# Nanobody substitutions at the BioV interface

The target was the pimelyl-ACP methyl ester esterase BioV from Helicobacter.

Target sequence: MRFFSGFGFVNESVLFEEWLLKGAYDVSGFSMGAIKAIEYAYNEILQQRRINSLLLFSPCMLAHKSLAFKRLQLSSFQKDPQSYMDNFYQEVGLSAQLERFKKEGSLEELEFLLNYKYSDSIIRLLLEKGVKIEVFIGLKDKITDIQALLEFFMPLVQVWQFKDCNHLLQKS

Starting nanobody, numbered sequentially along the chain: QVQLVESGGGLVRTGGSLRLSCAASGSSSRDLPMKWYRQAPGLQREWIATIYSSGLILYASSVEGRFTGSRENEETVYLYLNNLEPEDTAVYYCEVRIRGERQSYWGQGTQVTVSS

Predicted starting complex, target first:
């Protein structure tokens, strides 16, 4: 099993234990890590290697945001990374019991997630090659654009929607 | 294929303590989080704690500091209820969701009654 962590997080895979698969060809990712999981699975399939499943927890979709929004995010991080991360964790809904999973994010990571454009052709290729894809979305998530996620993924794959869950798929 | 059985409830005075247990049958519950809930008369079911297979335990704010979860093994979890108050009176349930299923499995519940 391969798990890709989210922006600002480390070792948080346990929080998704209820859904995670344990096989050698099972891939998953949270937030920014969902993007990395897609890219990893795509690269493996292009190299004719096997992927069984791809589980995407709270994928981050922000590329459609205005240039001004993105520049503000990057400049705010550069000016005071710790203050930016504190605000980010508050928007995530991170409880005190989950602070053990914090990891300082990087500017490179932030720029990556703000500008990543999801490709339906990549998803369709993975499905065509037999990869089982499921997406998990908390409807109280304040980090990503929930409507954009639903519009992109619902026509393509199984999407699980959790009415009362935040970005970590936790009730807050 | 999964059956959950709660036990350890009873009548206790304010300030007292109880140990609840939840035993799972059916090996498909291994490597899954087990959750504790409670339901007082006339109220909605309230999440109390999640006990992950790793030993990580998350608590609702209403019980944090008074209740302690633990996992004895892959099949059995405990909930230690300390400093009980009358508002803790409820039926206590454990719950597990099997991978790939939309529905959860629930035990029958065990009654906890706290007298003043």
């Amino acid at each position: 099993m391969r798990f890709f962590s989210g922006f600002g997080f480390v070792n948080e895979s346990v929080l998704f234990e209820e859904w995670l698969l344990k096989g050698a060809y099972d891939v998953s990712g949270f937030s920014m890590g969902a993007i990395k999981a897609i890219e990893y699975a795509y690269n493996e399939i292009l190299q004719q290697r096997r992927i069984n499943s791809l589980l995407l927890f709270s994928p981050c979709m922000l590329a459609h945001k205005s240039l001004a929004f993105k520049r503000l995010q990057l400049s705010s991080f550069q000016k005071d990374p710790q203050s930016y991360m504190d605000n980010f964790y508050q928007e995530v809904g991170l409880s005190a019991q989950l602070e053990r999973f914090k990891k300082e994010g990087s500017l490179e990571e932030l720029e990556f997630l703000l500008n990543y454009k999801y490709s339906d052709s990549i998803i369709r290729l993975l499905l065509e090659k037999g990869v089982k894809i499921e997406v998990f979305i908390g409807l109280k998530d304040k980090i990503t654009d929930i409507q954009a996620l639903l519009e992109f993924f619902m026509p393509l794959v199984q999407v699980w929607q959790f009415k009362d869950c935040n970005h970590l798929l936790q009730k807050s | 294929q999964v059956q959950l059985v709660e036990s350890g409830g009873g009548l206790v005075r304010t300030g007292g303590s109880l140990r609840l247990s939840c035993a799972a049958s059916g090996s498909s519950s291994r490597d899954l989080p087990m959750k504790w809930y409670r339901q007082a008369p006339g109220l909605q079911r309230e999440w109390i704690a999640t006990i992950y297979s790793s030993g990580l335990i998350l608590y609702a704010s209403s019980v944090e500091g008074r209740f302690t979860g633990s996992r004895e093994n892959e099949e059995t979890v405990y909930l230690y209820l300390n400093n009980l108050e009358p508002e803790d009176t409820a039926v206590y349930y454990c719950e597990v969701r099997i991978r790939g299923e939309r529905q959860s499995y629930w035990g029958q519940g065990t009654q906890v009654t706290v007298s003043s």

All structures and binding effects described here came from computation rather than experiment.

## CDR1 and CDR2 against the target's helices

Trial 1 combined Y52R and S53R in CDR2. Tyr52 had rested against the target's Val14, Leu15 and Glu17, while Ser53 had hydrogen-bonded to that glutamate through both backbone and side chain. The pair was predicted to impair binding severely, and no reliable complex emerged. Arginine might seem a natural partner for glutamate, but two long cations probably could not replace a fitted ring and a small hydroxyl.

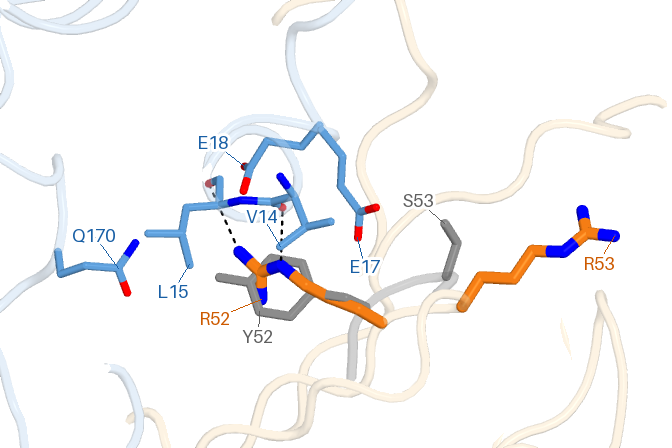
Y52R and S53R near target Val14, Leu15 and Glu17, with old side chains gray, new ones orange and target residues blue. The close-ups each come from a single predicted structure, whose polar contacts are dashed; the text follows the consensus of the predictions, so the two can differ.

Trial 2 made K35T in CDR1, where Lys35 had formed a salt bridge with the target's Glu18. Predicted binding was greatly impaired, leaving the nanobody's placement uncertain. Threonine is short and neutral, so loss of the charge pair was the likely cause.

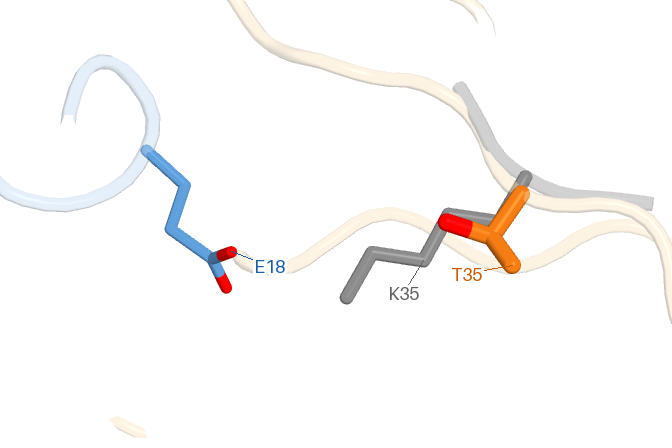
K35T beside the target's Glu18.

In trial 3, I57Q and L58F changed neighboring CDR2 residues. Ile57 had only grazed target Gln97, whereas Leu58 had packed against target Gln97 and Leu98. Together they were predicted to impair binding sharply. With no dependable bound structure, neither substitution could be singled out.

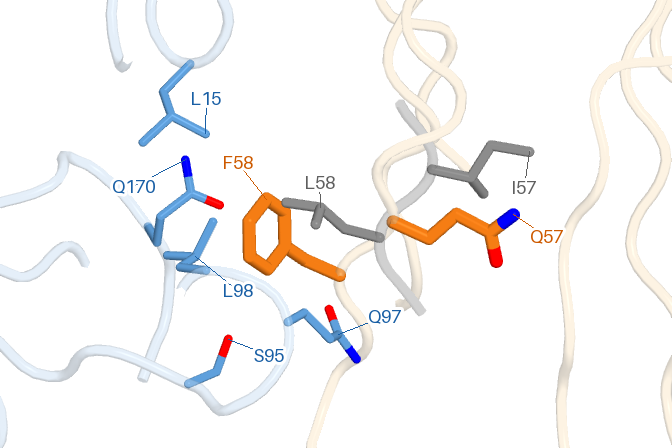
I57Q and L58F near target Ser95, Gln97 and Leu98.

## CDR3 at the target's Trp160

Trial 4 introduced R102Y, replacing an arginine that lay against Trp160 on a target strand. Predicted binding was essentially unchanged, and the parent was kept. Tyr102 also leaned on the tryptophan, and binder Asp31 gained packing with target Lys22. Guanidinium and phenol groups are both flat, which may explain why either suited this surface.

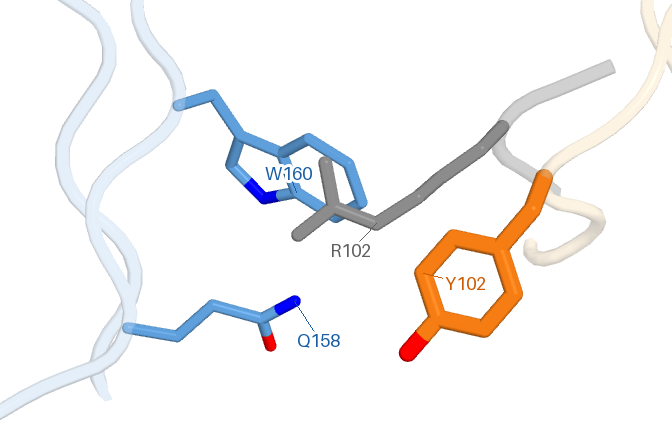
R102Y with target Gln158 and Trp160.

## Around the target's Glu17 and Glu18

Trial 5 paired K35Q with Y59P. Lys35 had supplied the salt bridge to target Glu18, and the Tyr59 backbone had hydrogen-bonded to target Gln97. A large impairment of binding was predicted, without a trustworthy binding geometry. Glutamine lacks lysine's charge, while proline constrains the backbone and removes its amide hydrogen, so either could have contributed.

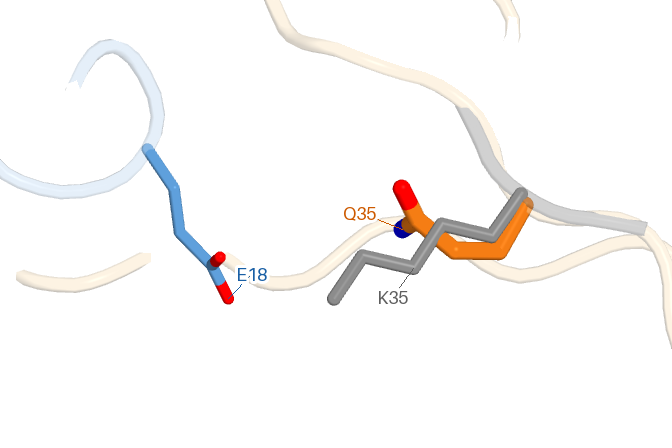
K35Q near target Glu18, with the variant laid onto the parent's pose.

Trial 6, Y52G, removed the side chain that had covered target Val14, Leu15 and Glu17. This was predicted to impair binding heavily, and the nanobody found no well-defined position. Glycine presumably left the helix patch bare and may also have loosened CDR2.

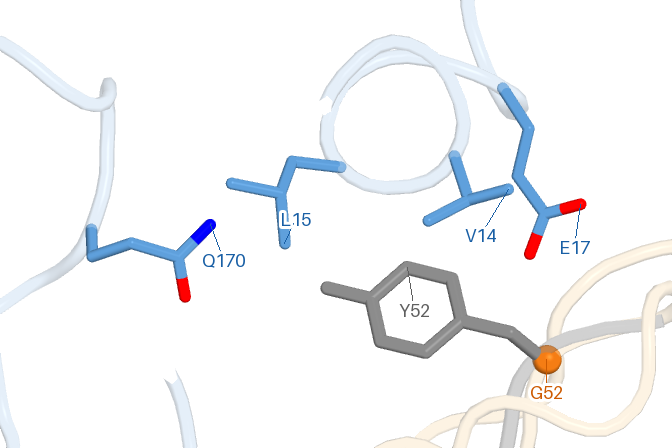
Y52G facing target Val14, Leu15, Glu17 and Gln170.

Trial 7 made Y52L, exchanging the ring on that same patch for a branched aliphatic group. Modelled binding was impaired. Leu52 only brushed tyrosine's former partners, although binder Trp47 gained packing with target Lys171, and binder Arg99 with target Leu20 and Leu21. Hydrophobicity apparently was not enough without the ring's reach and shape.

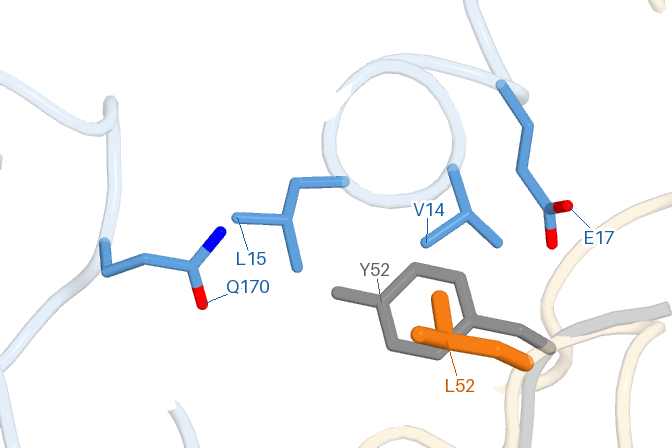
Y52L facing target Val14, Leu15, Glu17 and Gln170.

Trial 8 brought together K35F and Y52W, altering the lysine paired with target Glu18 and the tyrosine over target Val14, Leu15 and Glu17. The combination was predicted to impair binding severely and gave no credible complex. Lost charge and added bulk were both plausible causes.

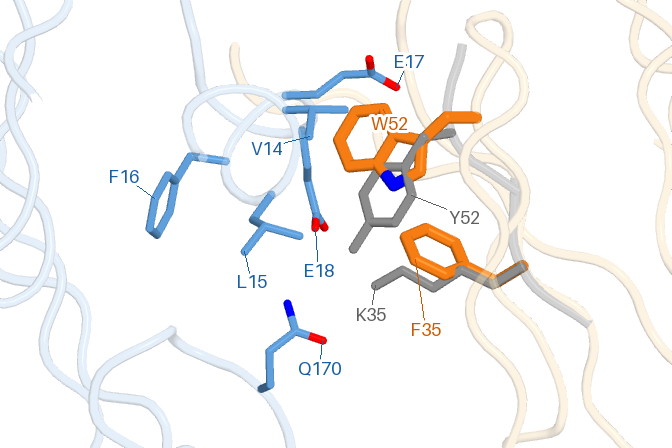
K35F and Y52W laid onto the parent's pose, near target Val14, Leu15, Glu17 and Glu18.

In trial 9, S53D replaced the serine whose backbone and hydroxyl both bonded to target Glu17. The substitution was predicted to impair binding. Asp53 retained only the backbone bond, probably because a carboxylate cannot donate a hydrogen bond as a hydroxyl does. Repulsion from the glutamate may have added to the cost.

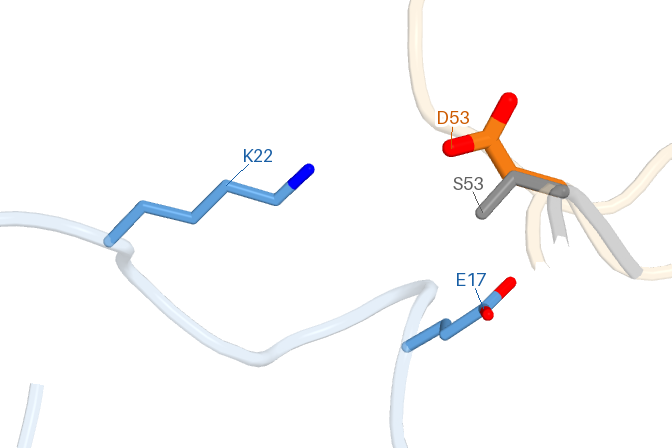
S53D near target Glu17 and Lys22.

Trial 10 made D31V in CDR1, where Asp31 had lightly touched target Glu17 and Lys22. Binding was predicted to improve, and this variant became the parent. Val31 had no persistent target contact. Elsewhere, binder Arg102 gained a salt bridge with target Glu134, and binder Arg99 packed against target Lys22 while losing hydrogen bonds to the backbones of target Glu17 and Leu20. Binder Leu56 also left target Arg100. Removing a negative charge near an acidic patch may have helped, as may the rearranged CDR3 contacts.

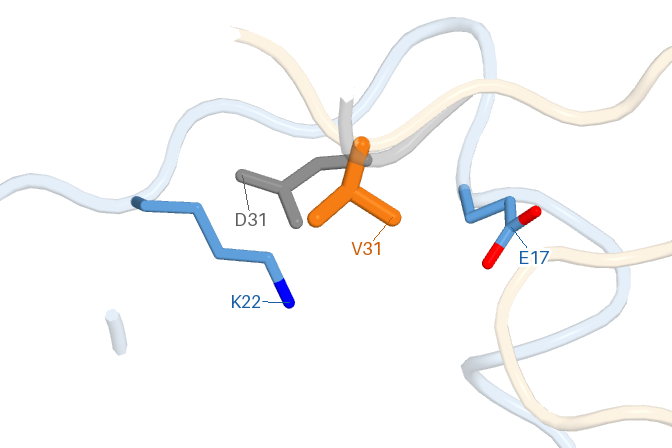
D31V near target Glu17 and Lys22.

Trial 11 added S53A to the new parent, deleting the hydroxyl that had bonded to target Glu17. Predicted binding was impaired. Ala53 kept just the backbone bond. Since alanine adds neither bulk nor charge, the result pointed to the hydroxyl itself as the useful feature.

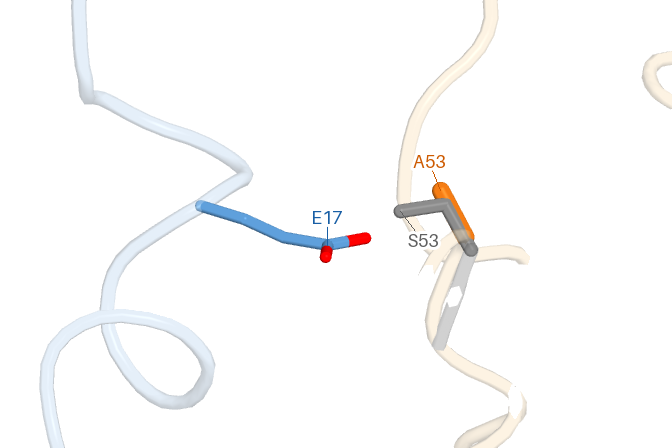
S53A beside the target's Glu17.

Trial 12 combined S53K and I57V, changing the serine bonded to target Glu17 and the isoleucine that skimmed target Gln97. The pair was predicted to impair binding. Val57 stayed marginal and binder Leu32 gained packing with target Glu18, but Lys53 made only the backbone bond, with no salt bridge. The missing hydroxyl was again a likely factor, though this trial did not isolate it.

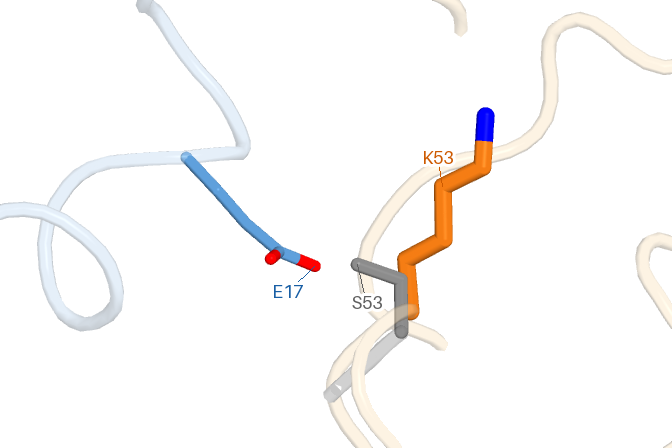
S53K beside the target's Glu17.

## CDR2 near the target's Gln97 and Gln170

Trial 13 made L58Y at the leucine lying against target Gln97 and Leu98. Computed binding stayed about the same, so the substitution was not carried forward. Tyr58 kept those partners and reached target Ser95 and Gln170. Binder Tyr59 packed against target Gln97, binder Glu64 hydrogen-bonded to it, and binder Trp47 met target Lys171. There seemed to be room for a ring, but the added contacts brought no evident benefit.

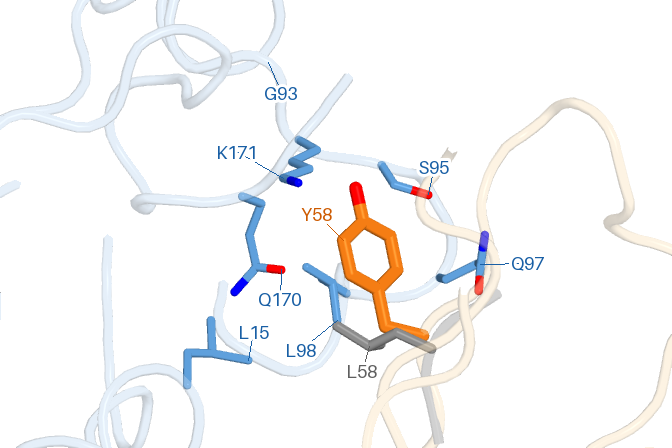
L58Y among target Ser95, Gln97, Leu98 and Gln170.

Trial 14 made Y52W alone. In this parent, Tyr52 covered target Val14, Leu15 and Glu17 and also hydrogen-bonded to target Gln170. Tryptophan was predicted to impair binding greatly. It packed against all of these residues and bonded to the backbone of target Val14, but lost the Gln170 hydrogen bond. Binder Leu32, Trp47 and Leu56 gained packing too, so the contacts did not readily explain so large a penalty. Tyrosine's exact size and hydroxyl may both have mattered.

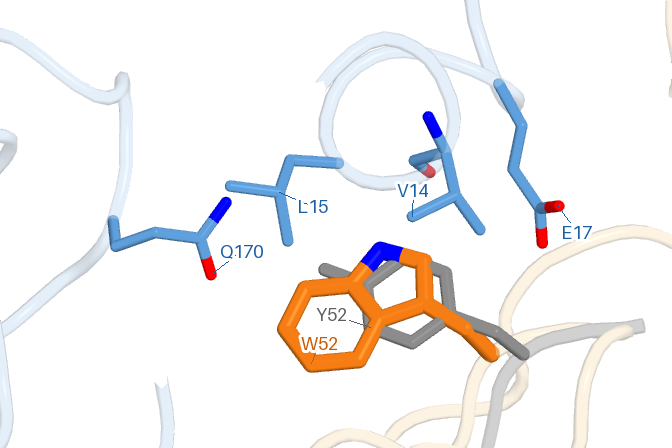
Y52W facing target Val14, Leu15, Glu17 and Gln170.

## The CDR loops along the target's Glu17 to Leu20

Trial 15 introduced R97Y in CDR3, where Arg97 had both packed and formed a salt bridge with target Glu18. Binding was predicted to be much the same, and the parent stayed. Tyr97 lay against target Glu18 and Trp19. Binder Arg99 left target Lys22, engaged target Trp19 through packing and a hydrogen bond to its backbone, and formed a salt bridge with target Glu134. These gains may have offset the lost charge pair.

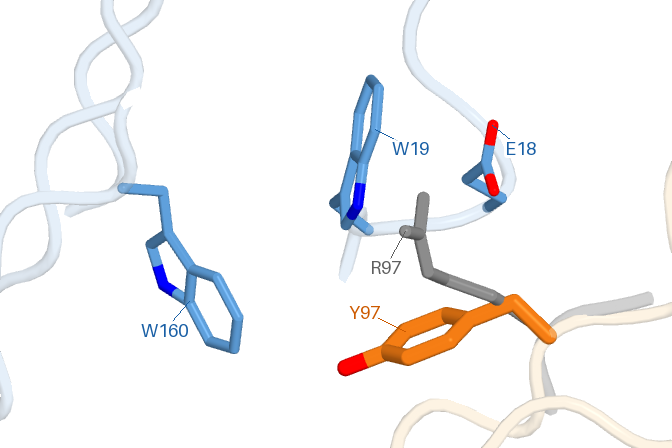
R97Y with target Glu18, Trp19 and Trp160.

Trial 16 made P33V in CDR1, replacing a proline seated against target Glu17 and Glu18. It was predicted to improve binding and joined D31V in the parent. Val33 kept the same partners. Binder Trp47 and Leu56 gained packing with target Lys171 and Val14, respectively, and binder Arg102 bonded to the backbone of target Trp19. Valine may have preserved a compact nonpolar contact while freeing the backbone to settle against the helix.

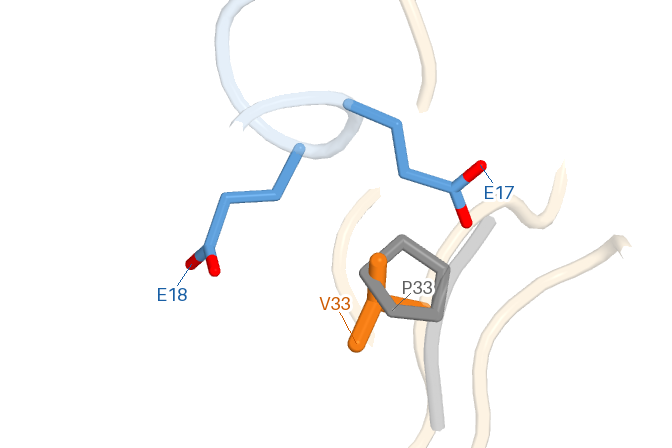
P33V against target Glu17 and Glu18.

Trial 17 paired S53H with Y59T, at the serine bonded to target Glu17 and the tyrosine whose backbone bonded to target Gln97. Predicted binding was strongly impaired. Both backbone bonds survived, and binder Ser54 added one to target Glu17, but the side-chain bond from position 53 vanished. Binder Val33 also lost its packing with that glutamate, and binder Arg102 its bond to target Trp19. The bulkier histidine may have disturbed the fit, although Y59T could have shared the blame.

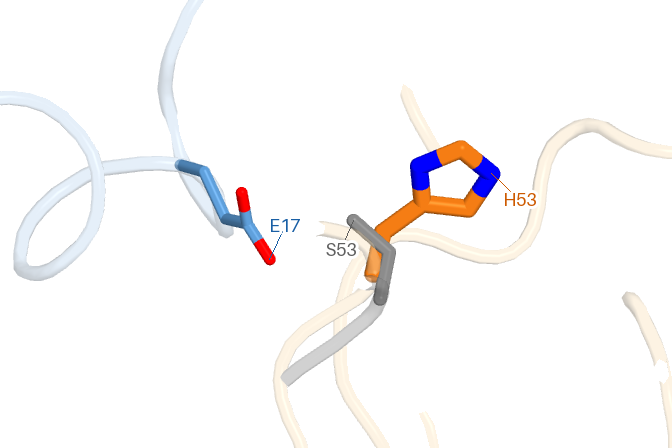
S53H beside the target's Glu17.

Trial 18 combined S29F and M34F in CDR1, where neither original residue had lasting contact with the target. The pair was predicted to improve binding and was retained. Neither phenylalanine engaged the target consistently, but binder Arg99 gained packing with target Glu17 and Leu20 and a hydrogen bond to the latter's backbone. An indirect effect on loop shape was plausible, with no way to credit either substitution separately.

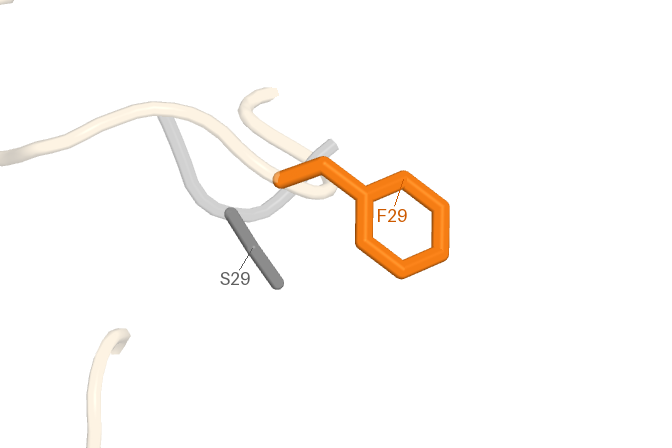
S29F, with no target residue near enough to be drawn.

## The interface as a whole

The best design carried S29F, D31V, P33V and M34F, which together were predicted to improve binding greatly over the starting nanobody.

Final sequence: QVQLVESGGGLVRTGGSLRLSCAASGSSFRVLVFKWYRQAPGLQREWIATIYSSGLILYASSVEGRFTGSRENEETVYLYLNNLEPEDTAVYYCEVRIRGERQSYWGQGTQVTVSS

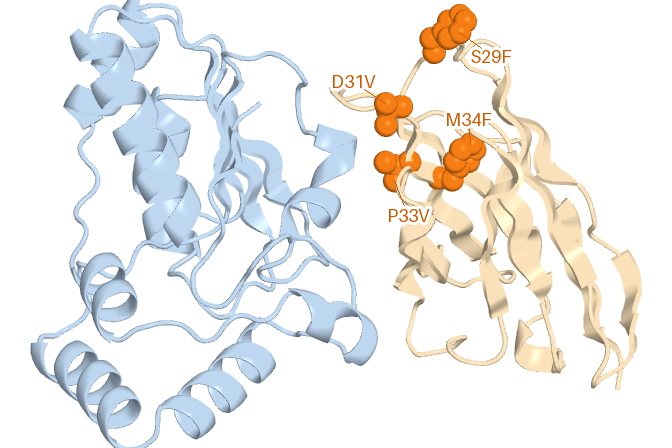
The final complex, with the target pale blue, the binder pale orange and side chains that differ from the start as orange spheres.

The predictions favored a binder built around the target's helical Val14, Leu15, Glu17 and Glu18. On the binder, that meant a long cation at 35 (lysine), tyrosine's ring and hydroxyl at 52, and a small hydrogen-bond donor at 53 (serine). Every variant that altered any of these impaired predicted binding, so the changes to avoid were neutralizing Lys35, shrinking or enlarging Tyr52, and trading away the Ser53 hydroxyl, even for a positive charge.

Around that core, the models favored valine over proline at binder position 33, valine over aspartate at 31, and the phenylalanine pair at 29 and 34, probably in large part through indirect effects. Binder Leu56, Leu58 and the Tyr59 backbone held the target's helical stretch from Gln97 to Phe101, while CDR3 spanned target Glu17 to Lys22, Glu134 and Trp160. Binder positions 58, 97 and 102 each tolerated tyrosine without predicted gain, and extra contacts alone were a poor guide to what this target favored.